# Fitting a nanobody to bacterial uridine kinase

An aspartate on a strand of the target, bacterial uridine kinase, offers its negative charge to two arginines of the starting nanobody. Beside it, the nanobody's CDR3 loop pairs with the same strand, backbone to backbone.

Target sequence: MAADHPTTPAGGAPEARGRGSRTVILLAGASGSGKSRLAAATGCPRLNLDDFYHDGDHPDLPHTLGIVDWDDPRSWDGEAAVAVVVALCRTGVADVPVYDIGHNRRSGHRLVDLQDAPVLVAEGVFAPEVVGPLRASGVAMDAVYLDRSRTATLLRRFLRDVAERRKPLPVLVRRGLALWRAEPGIRARALALGCRPVSMAEATRAVKAARSDPAG

Starting nanobody: QVQLQESGGGLVQAGGSLRLSCAASGGTFSRLIMGWFRQAPGKEREFVAASRWSSGRTYYADSVRGRFTISRDNAKNTVYLEMNSLKPEDTAVYYCAASLRKYYITTLASEYDFWGQGTQVTVSS

Predicted structure:
């Protein structure tokens, strides 16, 4: 049998062997903040972290007031999300569940294949929850919270419109207050977990910078 | 605009083999994910197999893994589904589909952009 030819590299170059890893941009933000637009605007592959919710019949789901609390991180499979992000950053390929919100169950799969893309945008309300585990795994990452500096302005406009209409005041005020009260806590948790606040312009620049300086 | 035309369907006995073809025309194929779906009467359309044209990377439904093989012929712009060890439950209309999704091969029919007309496969017991 003919022996394989040696594949010794020419020259005295150091051990600069194939980098398999990529950078993940973890994008957190409140529901409705526009975080899904970042991947589209930059052309980067997108991972929707909301696909990692547990099935609705999962035995350890958290409850508040007798119903499943889907805002609690225990409703969401953070270990699976971390494993997929690590696999995508290291190998470029991972099998990802698809979650059917209407039936509260997983309904399919995607084989995600990043090909030669150097950056992955992983986005979702629970993105902050994986910052620590991803940092511990050593993947290159930048964790950001999409900060809507105009939230107070939008809330003031909402309350002004409510005052002009006058009805149904108690319901509209209660709902507006609940939304207003929830946003600072979501933001505070994201920052405490290691996300830095950014505008959409700053997030776009972070993606572009990561593309120009791929993880090595 | 990408156009897809299936052929090769027919009647076959259980345990037999059949090869489906999907001729693609009217576009640039190197960016496509090519997929096969099937639909039995009264059931939802279900994923069978898919392949990225450029790399040949494949993805199979568990029900067909090891029995079906997806392949392509670049010269003919044709995607094949080689079906072996056919079972009566494989009886369905088989559809060729194509997706412009850049970064993933999906099992969701709603994420495929172009569809053929379908070809009937009947597996008799």
């Amino acid at each position: 049998m003919a022996a394989d030819h040696p594949t010794t590299p020419a020259g005295g170059a150091p051990e600069a062997r194939g980098r398999g890893s990529r950078t993940v941009i973890l994008l957190a933000g409140a529901s409705g903040s526009g975080k899904s637009r970042l991947a589209a605007a930059t052309g980067c592959p997108r991972l929707n972290l909301d696909d990692f919710y547990h099935d609705g019949d999962h035995p350890d789901l958290p409850h508040t007031l007798g119903i499943v609390d889907w805002d609690d991180p225990r409703s969401w499979d953070g270990e699976a999300a971390v494993a997929v992000v690590v696999a995508l950053c290291r190998t470029g390929v991972a099998d990802v569940p698809v979650y059917d919100i209407g039936h509260n169950r997983r309904s399919g799969h995607r084989l995600v294949d990043l090909q030669d893309a150097p950056v992955l945008v992983a986005e979702g309300v629970f993105a902050p929850e994986v910052v620590g585990p991803l940092r511990a795994s050593g993947v290159a990452m930048d964790a950001v919270y999409l900060d809507r500096s105009r939230t107070a302005t939008l809330l003031r406009r909402f309350l002004r419109d409510v005052a002009e209409r006058r009805k149904p005041l108690p319901v509209l005020v209660r709902r507006g207050l609940a939304l207003w009260r929830a946003e600072p806590g979501i933001r505070a948790r994201a920052l405490a977990l290691g996300c830095r606040p950014v505008s959409m312009a700053e997030a776009t620049r972070a993606v572009k910078a990561a593309r120009s300086d791929p993880a090595g | 605009q990408v156009q897809l035309q299936e052929s090769g369907g027919g009647l076959v006995q259980a345990g037999g083999s059949l090869r489906l073809s999907c001729a693609a025309s009217g576009g640039t194929f190197s960016r496509l994910i090519m997929g096969w779906f099937r639909q039995a009467p009264g059931k939802e359309r279900e994923f069978v197999a898919a392949s990225r044209w450029s790399s040949g990377r494949t993805y199979y439904a568990d029900s067909v893994r090891g029995r079906f093989t997806i392949s392509r012929d670049n010269a003919k712009n044709t995607v094949y589904l080689e079906m072996n060890s056919l079972k009566p439950e494989d009886t369905a209309v088989y559809y060729c589909a194509a997706s412009l999704r850049k970064y993933y091969i999906t099992t969701l029919a709603s994420e495929y952009d172009f569809w053929g007309q379908g070809t009937q496969v009947t597996v008799s017991s």

All structures and outcomes here are computed, so they are plausible guesses rather than measurements. Numbering runs sequentially along each chain, not by an antibody scheme. Every mutation is in the binder and is made on the working design, the best so far.

## 1. R52->Q + T58->P

Q: What does R52->Q + T58->P do to complex formation?

A: Complex formation is predicted to be strongly disfavoured, so the starting design stays. In CDR2, R52 forms a salt bridge with the target's aspartate, D113, and rests against its Q115, while T58 only grazes target L111. The variant cannot be placed reliably. Glutamine lacks the charge and proline may distort the backbone; either could be responsible.

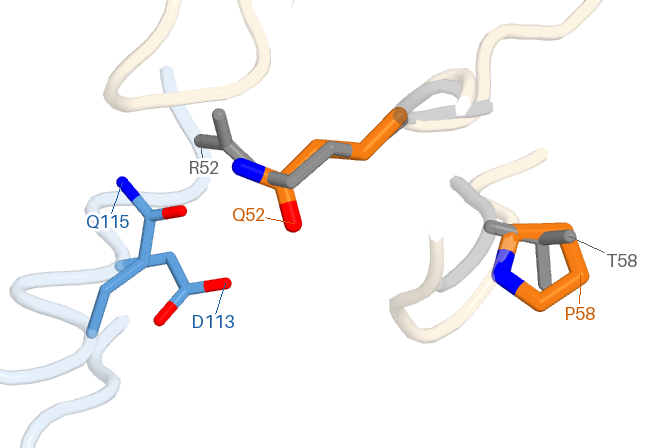
R52->Q + T58->P laid onto the earlier pose, with old side chains gray, new ones orange, and target D113 and Q115 blue. Throughout, dashed lines are the polar contacts of just the one model drawn; the text goes by what most predictions agree on, which may be fewer bonds.

## 2. I105->L + T107->A

Q: Any binding penalty from I105->L + T107->A?

A: None; it's a predicted bonus, and both mutations are kept. These CDR3 positions retain their backbone hydrogen bonds to target L111 and H109, although leucine loses isoleucine's packing against L111 and alanine loses threonine's extra bond to H109. Elsewhere, binder Y59 and T106 gain contact with target R110, and binder Y104 bonds to the backbone of target R46. Those gains may outweigh the losses, but neither mutation can be credited alone.

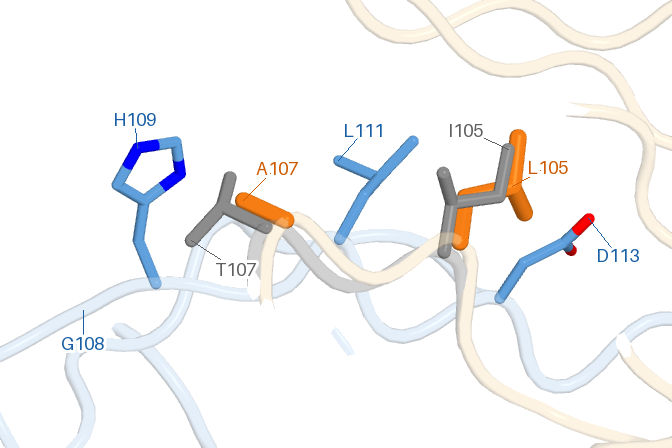
I105->L + T107->A beside target G108, H109, L111 and D113.

## 3. T106->S

Q: Does T106->S leave the target bound more firmly than the working design does?

A: Yes, more firmly in the prediction, so serine carries forward. This CDR3 threonine leans on target R110, whereas serine, a methyl group smaller, only brushes R110 and H109. The lighter contact does not explain the gain.

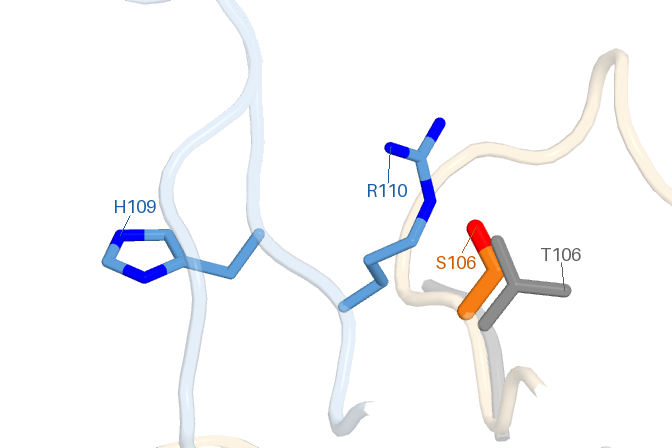
T106->S beside target H109 and R110.

## 4. R57->Y + Y103->V

Q: What is the expected effect of R57->Y + Y103->V on binding?

A: It is expected to diminish binding greatly, and is dropped. R57 in CDR2 lies against target L111 and forms a salt bridge with D113. Y103 in CDR3 bonds to the D113 backbone and nestles among target P45, L114 and A117. No dependable complex emerges, perhaps because a charge pair and a broad ring contact are removed together.

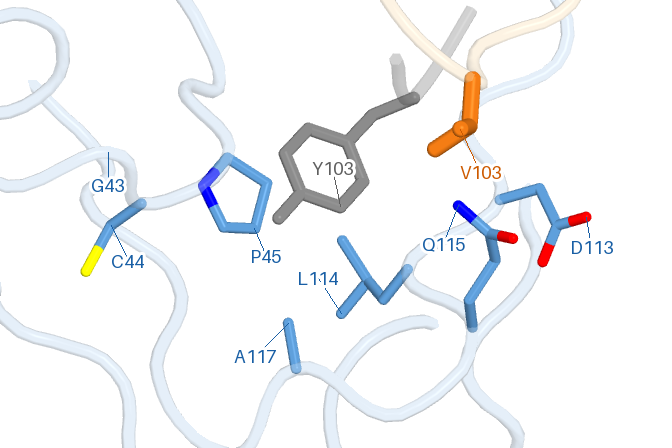
Y103->V laid onto the earlier pose, near target P45, D113, L114 and A117.

## 5. Y103->N + A107->L

Q: Would Y103->N + A107->L tighten or loosen the grip on the target?

A: Loosen it sharply, the prediction says, so neither is kept. Small, polar asparagine seems a poor substitute for a ring against nonpolar target P45, L114 and A117. Leucine might also crowd the spot where A107 pairs with target H109. With the variant's placement uncertain, both ideas remain inferences.

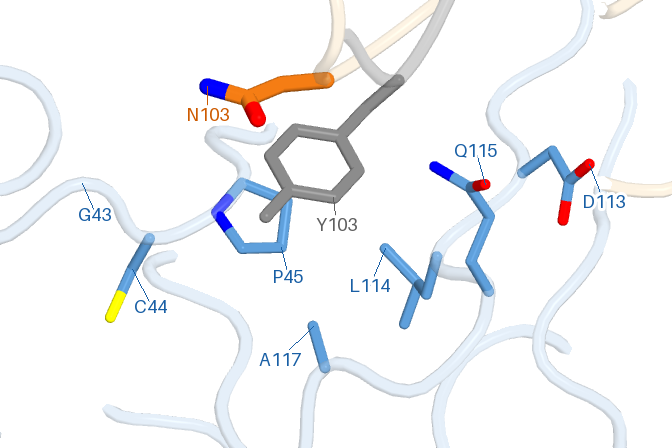
Y103->N laid onto the earlier pose, near target P45, D113, L114 and A117.

## 6. Y59->P + L108->K

Q: How does complex formation fare with Y59->P + L108->K?

A: It is predicted to be heavily disfavoured, and the working design stands. Y59 in CDR2 hydrogen-bonds to target D95 and lies across H109, R110 and L111, while L108 in CDR3 meets target V98. Proline removes both ring and hydroxyl, and lysine brings charge to a greasy contact. Either might explain why no convincing arrangement is found.

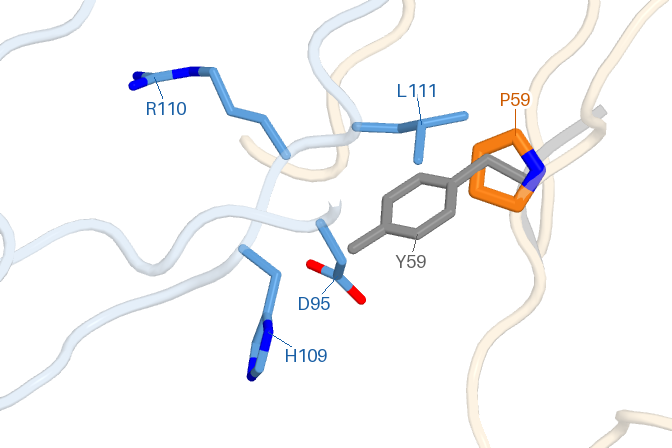
Y59->P laid onto the earlier pose, near target D95, H109, R110 and L111.

## 7. Y59->W

Q: Does Y59->W carry a binding penalty?

A: Yes, a predicted penalty, so tyrosine stays. Tryptophan still covers target H109, R110 and L111 but loses the hydrogen bond and packing with D95. Binder Y104 also loses its bond to target R46. An aromatic ring alone appears insufficient here, probably because tyrosine's hydroxyl is well placed for the aspartate.

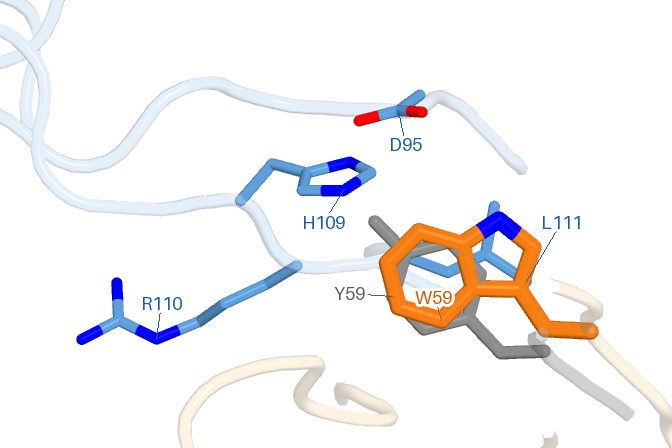
Y59->W beside target D95, H109, R110 and L111.

## 8. L105->Y + L108->Y

Q: Is the target held more firmly after L105->Y + L108->Y?

A: No, far less firmly as modelled, and both leucines remain. In the working design, L105 pairs with the backbone of target L111, and L108 touches target V98. The variant has no trustworthy placement. Bulkier tyrosines may keep CDR3 from lying along the strand, though their effects cannot be separated.

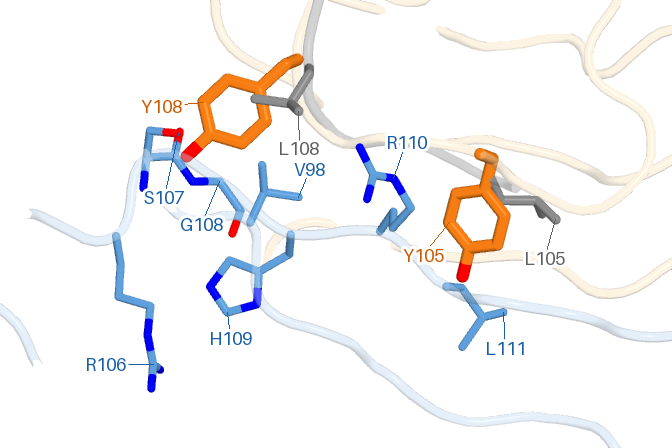
L105->Y + L108->Y laid onto the earlier pose, near target V98, H109, R110 and L111.

## 9. Y104->E + S106->E

Q: In short, how should Y104->E + S106->E affect binding?

A: It is expected to diminish binding severely, and is set aside. Binder Y104 lies against target R110 and V112 and bonds to the R46 backbone; binder S106 skims target H109 and R110. Glutamates might seem suited to a nearby arginine, yet no reliable complex results. Any charge attraction may fail to repay the lost aromatic packing.

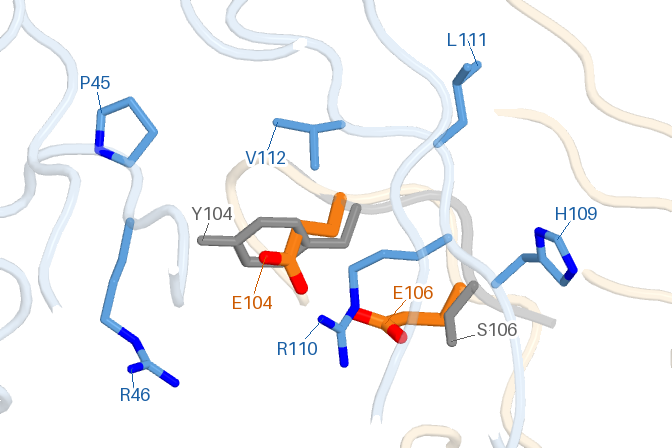
Y104->E + S106->E laid onto the earlier pose, near target R46, H109, R110 and V112.

## 10. Y104->G + S106->W

Q: Would the grip tighten or loosen with Y104->G + S106->W?

A: It is predicted to loosen greatly, leaving the working design unchanged. Glycine removes the side chain that reaches target R46, R110 and V112, and may make CDR3 floppier. Tryptophan adds bulk beside target H109 and R110, where serine makes only light contact. The variant's position is unresolved, so either change could be at fault.

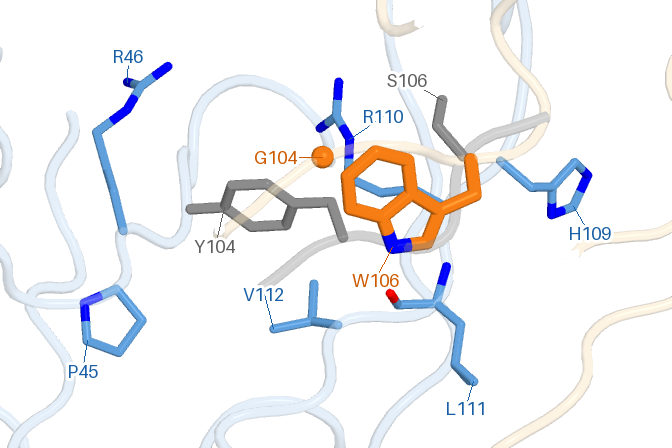
Y104->G + S106->W laid onto the earlier pose, near target R46, H109, R110 and V112.

## 11. S54->R + R57->K

Q: What outcome does S54->R + R57->K have for complex formation?

A: Formation is predicted to be disfavoured, so this CDR2 pair is dropped. S54 grazes target Q115, while its replacement finds no lasting partner. K57 keeps the positive charge but loses the salt bridge, merely brushing target V93, L111 and D113. Arginine's longer reach and forked tip may therefore matter at 57, although that mutation is not tested alone.

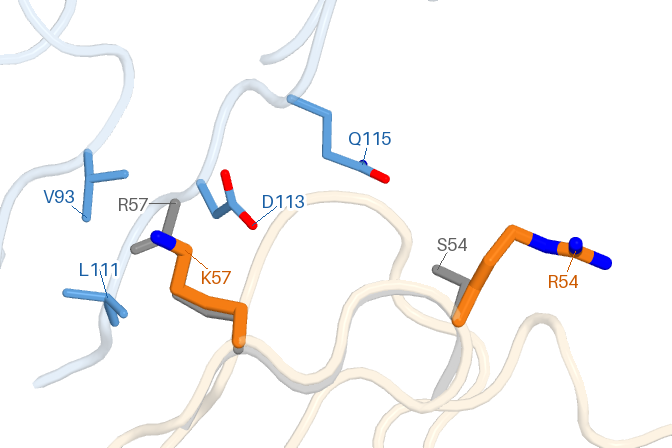
S54->R + R57->K beside target V93, L111, D113 and Q115.

## 12. R101->Y + A107->T

Q: Any cost to binding from R101->Y + A107->T?

A: None; a bonus is predicted, and both join the working design. In CDR3, R101 has no consistent target contact, whereas tyrosine hydrogen-bonds to the backbone of target R46. Restored T107 keeps alanine's contacts with target H109 and regains the extra bond to its backbone. Both new bonds plausibly help, but the binder also shifts, and the credit cannot be divided.

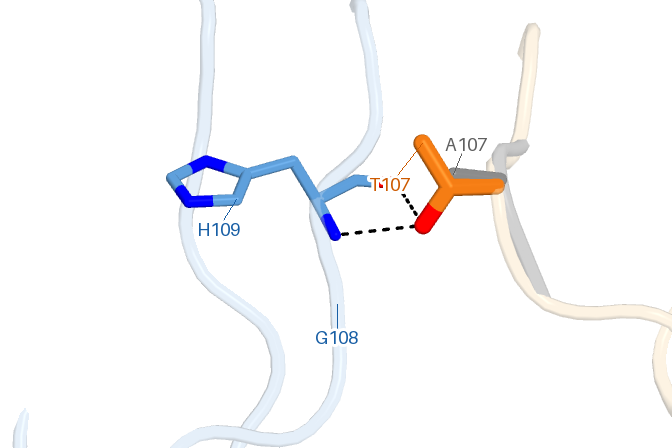
A107->T near target G108 and H109, with the old binder laid onto the new pose.

## 13. Y103->F

Q: Compared with the working design, does Y103->F hold the target more firmly?

A: No, less firmly by prediction, so tyrosine is retained. Phenylalanine keeps the backbone bond to target D113 and the contacts with P45 and L114, but loses A117. As the binder moves, its Y101 trades target R46 for Q115, its K102 loses a bond to Q115, and its R52 loses packing against D113. The hydroxyl seems to help seat the whole loop.

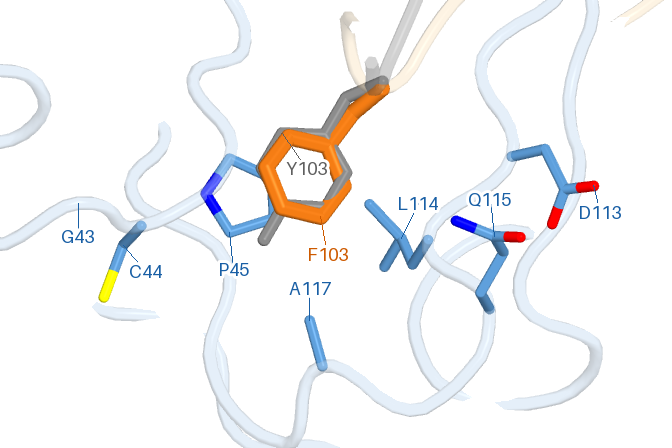
Y103->F beside target P45, D113, L114, Q115 and A117.

## 14. R52->Y

Q: What effect on binding is expected from R52->Y?

A: It is expected to diminish binding greatly, and arginine stays. Tyrosine touches target D113 and bonds to the backbones of L111 and D113, but gives up the salt bridge and the Q115 contacts. The binder shifts: its L108 gains target G108, while its R57, Y59 and Y101 lose contacts with target L111, R110 and R46, respectively. Neutral hydrogen bonds apparently cannot replace this charge pair.

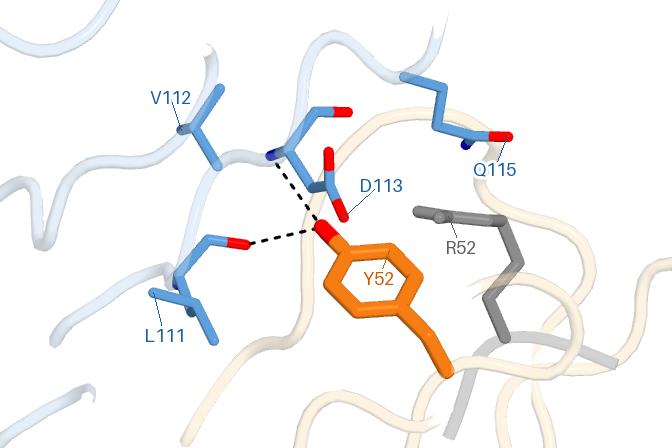
R52->Y beside target L111, V112, D113 and Q115.

## What this target wants

The best design carries R101->Y + I105->L + T106->S, with position 107 back at threonine. It is predicted to bind far better than the start, through a confidently modelled interface.

Final sequence: QVQLQESGGGLVQAGGSLRLSCAASGGTFSRLIMGWFRQAPGKEREFVAASRWSSGRTYYADSVRGRFTISRDNAKNTVYLEMNSLKPEDTAVYYCAASLYKYYLSTLASEYDFWGQGTQVTVSS

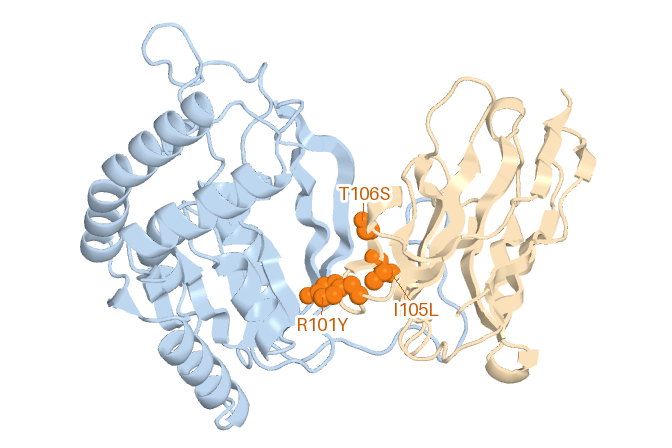
The whole final complex, with the target pale blue, the binder pale orange, and side chains that differ from the start as orange spheres.

In CDR2, the predictions favour arginines at 52 and 57 facing target D113, and tyrosine at 59 reaching target D95. In CDR3, they favour backbone pairing from 103, 105 and 107 to target D113, L111 and H109. Tyrosine at 103 covers the target's nonpolar patch around P45, and tyrosines at 101 and 104 bond to its R46 backbone. The favoured loop also has leucine at 105, small serine at 106, threonine at 107 and leucine at 108 against target V98. Binder E111 forms a salt bridge with target R110, though no variant tests it.

The predictions argue most directly against tyrosine at 52 and against swapping Y59 for tryptophan or Y103 for phenylalanine. Paired mutations suggest, less certainly, avoiding CDR2 prolines, loss of the rings at 103 and 104, and bulky or charged replacements from 105 to 108.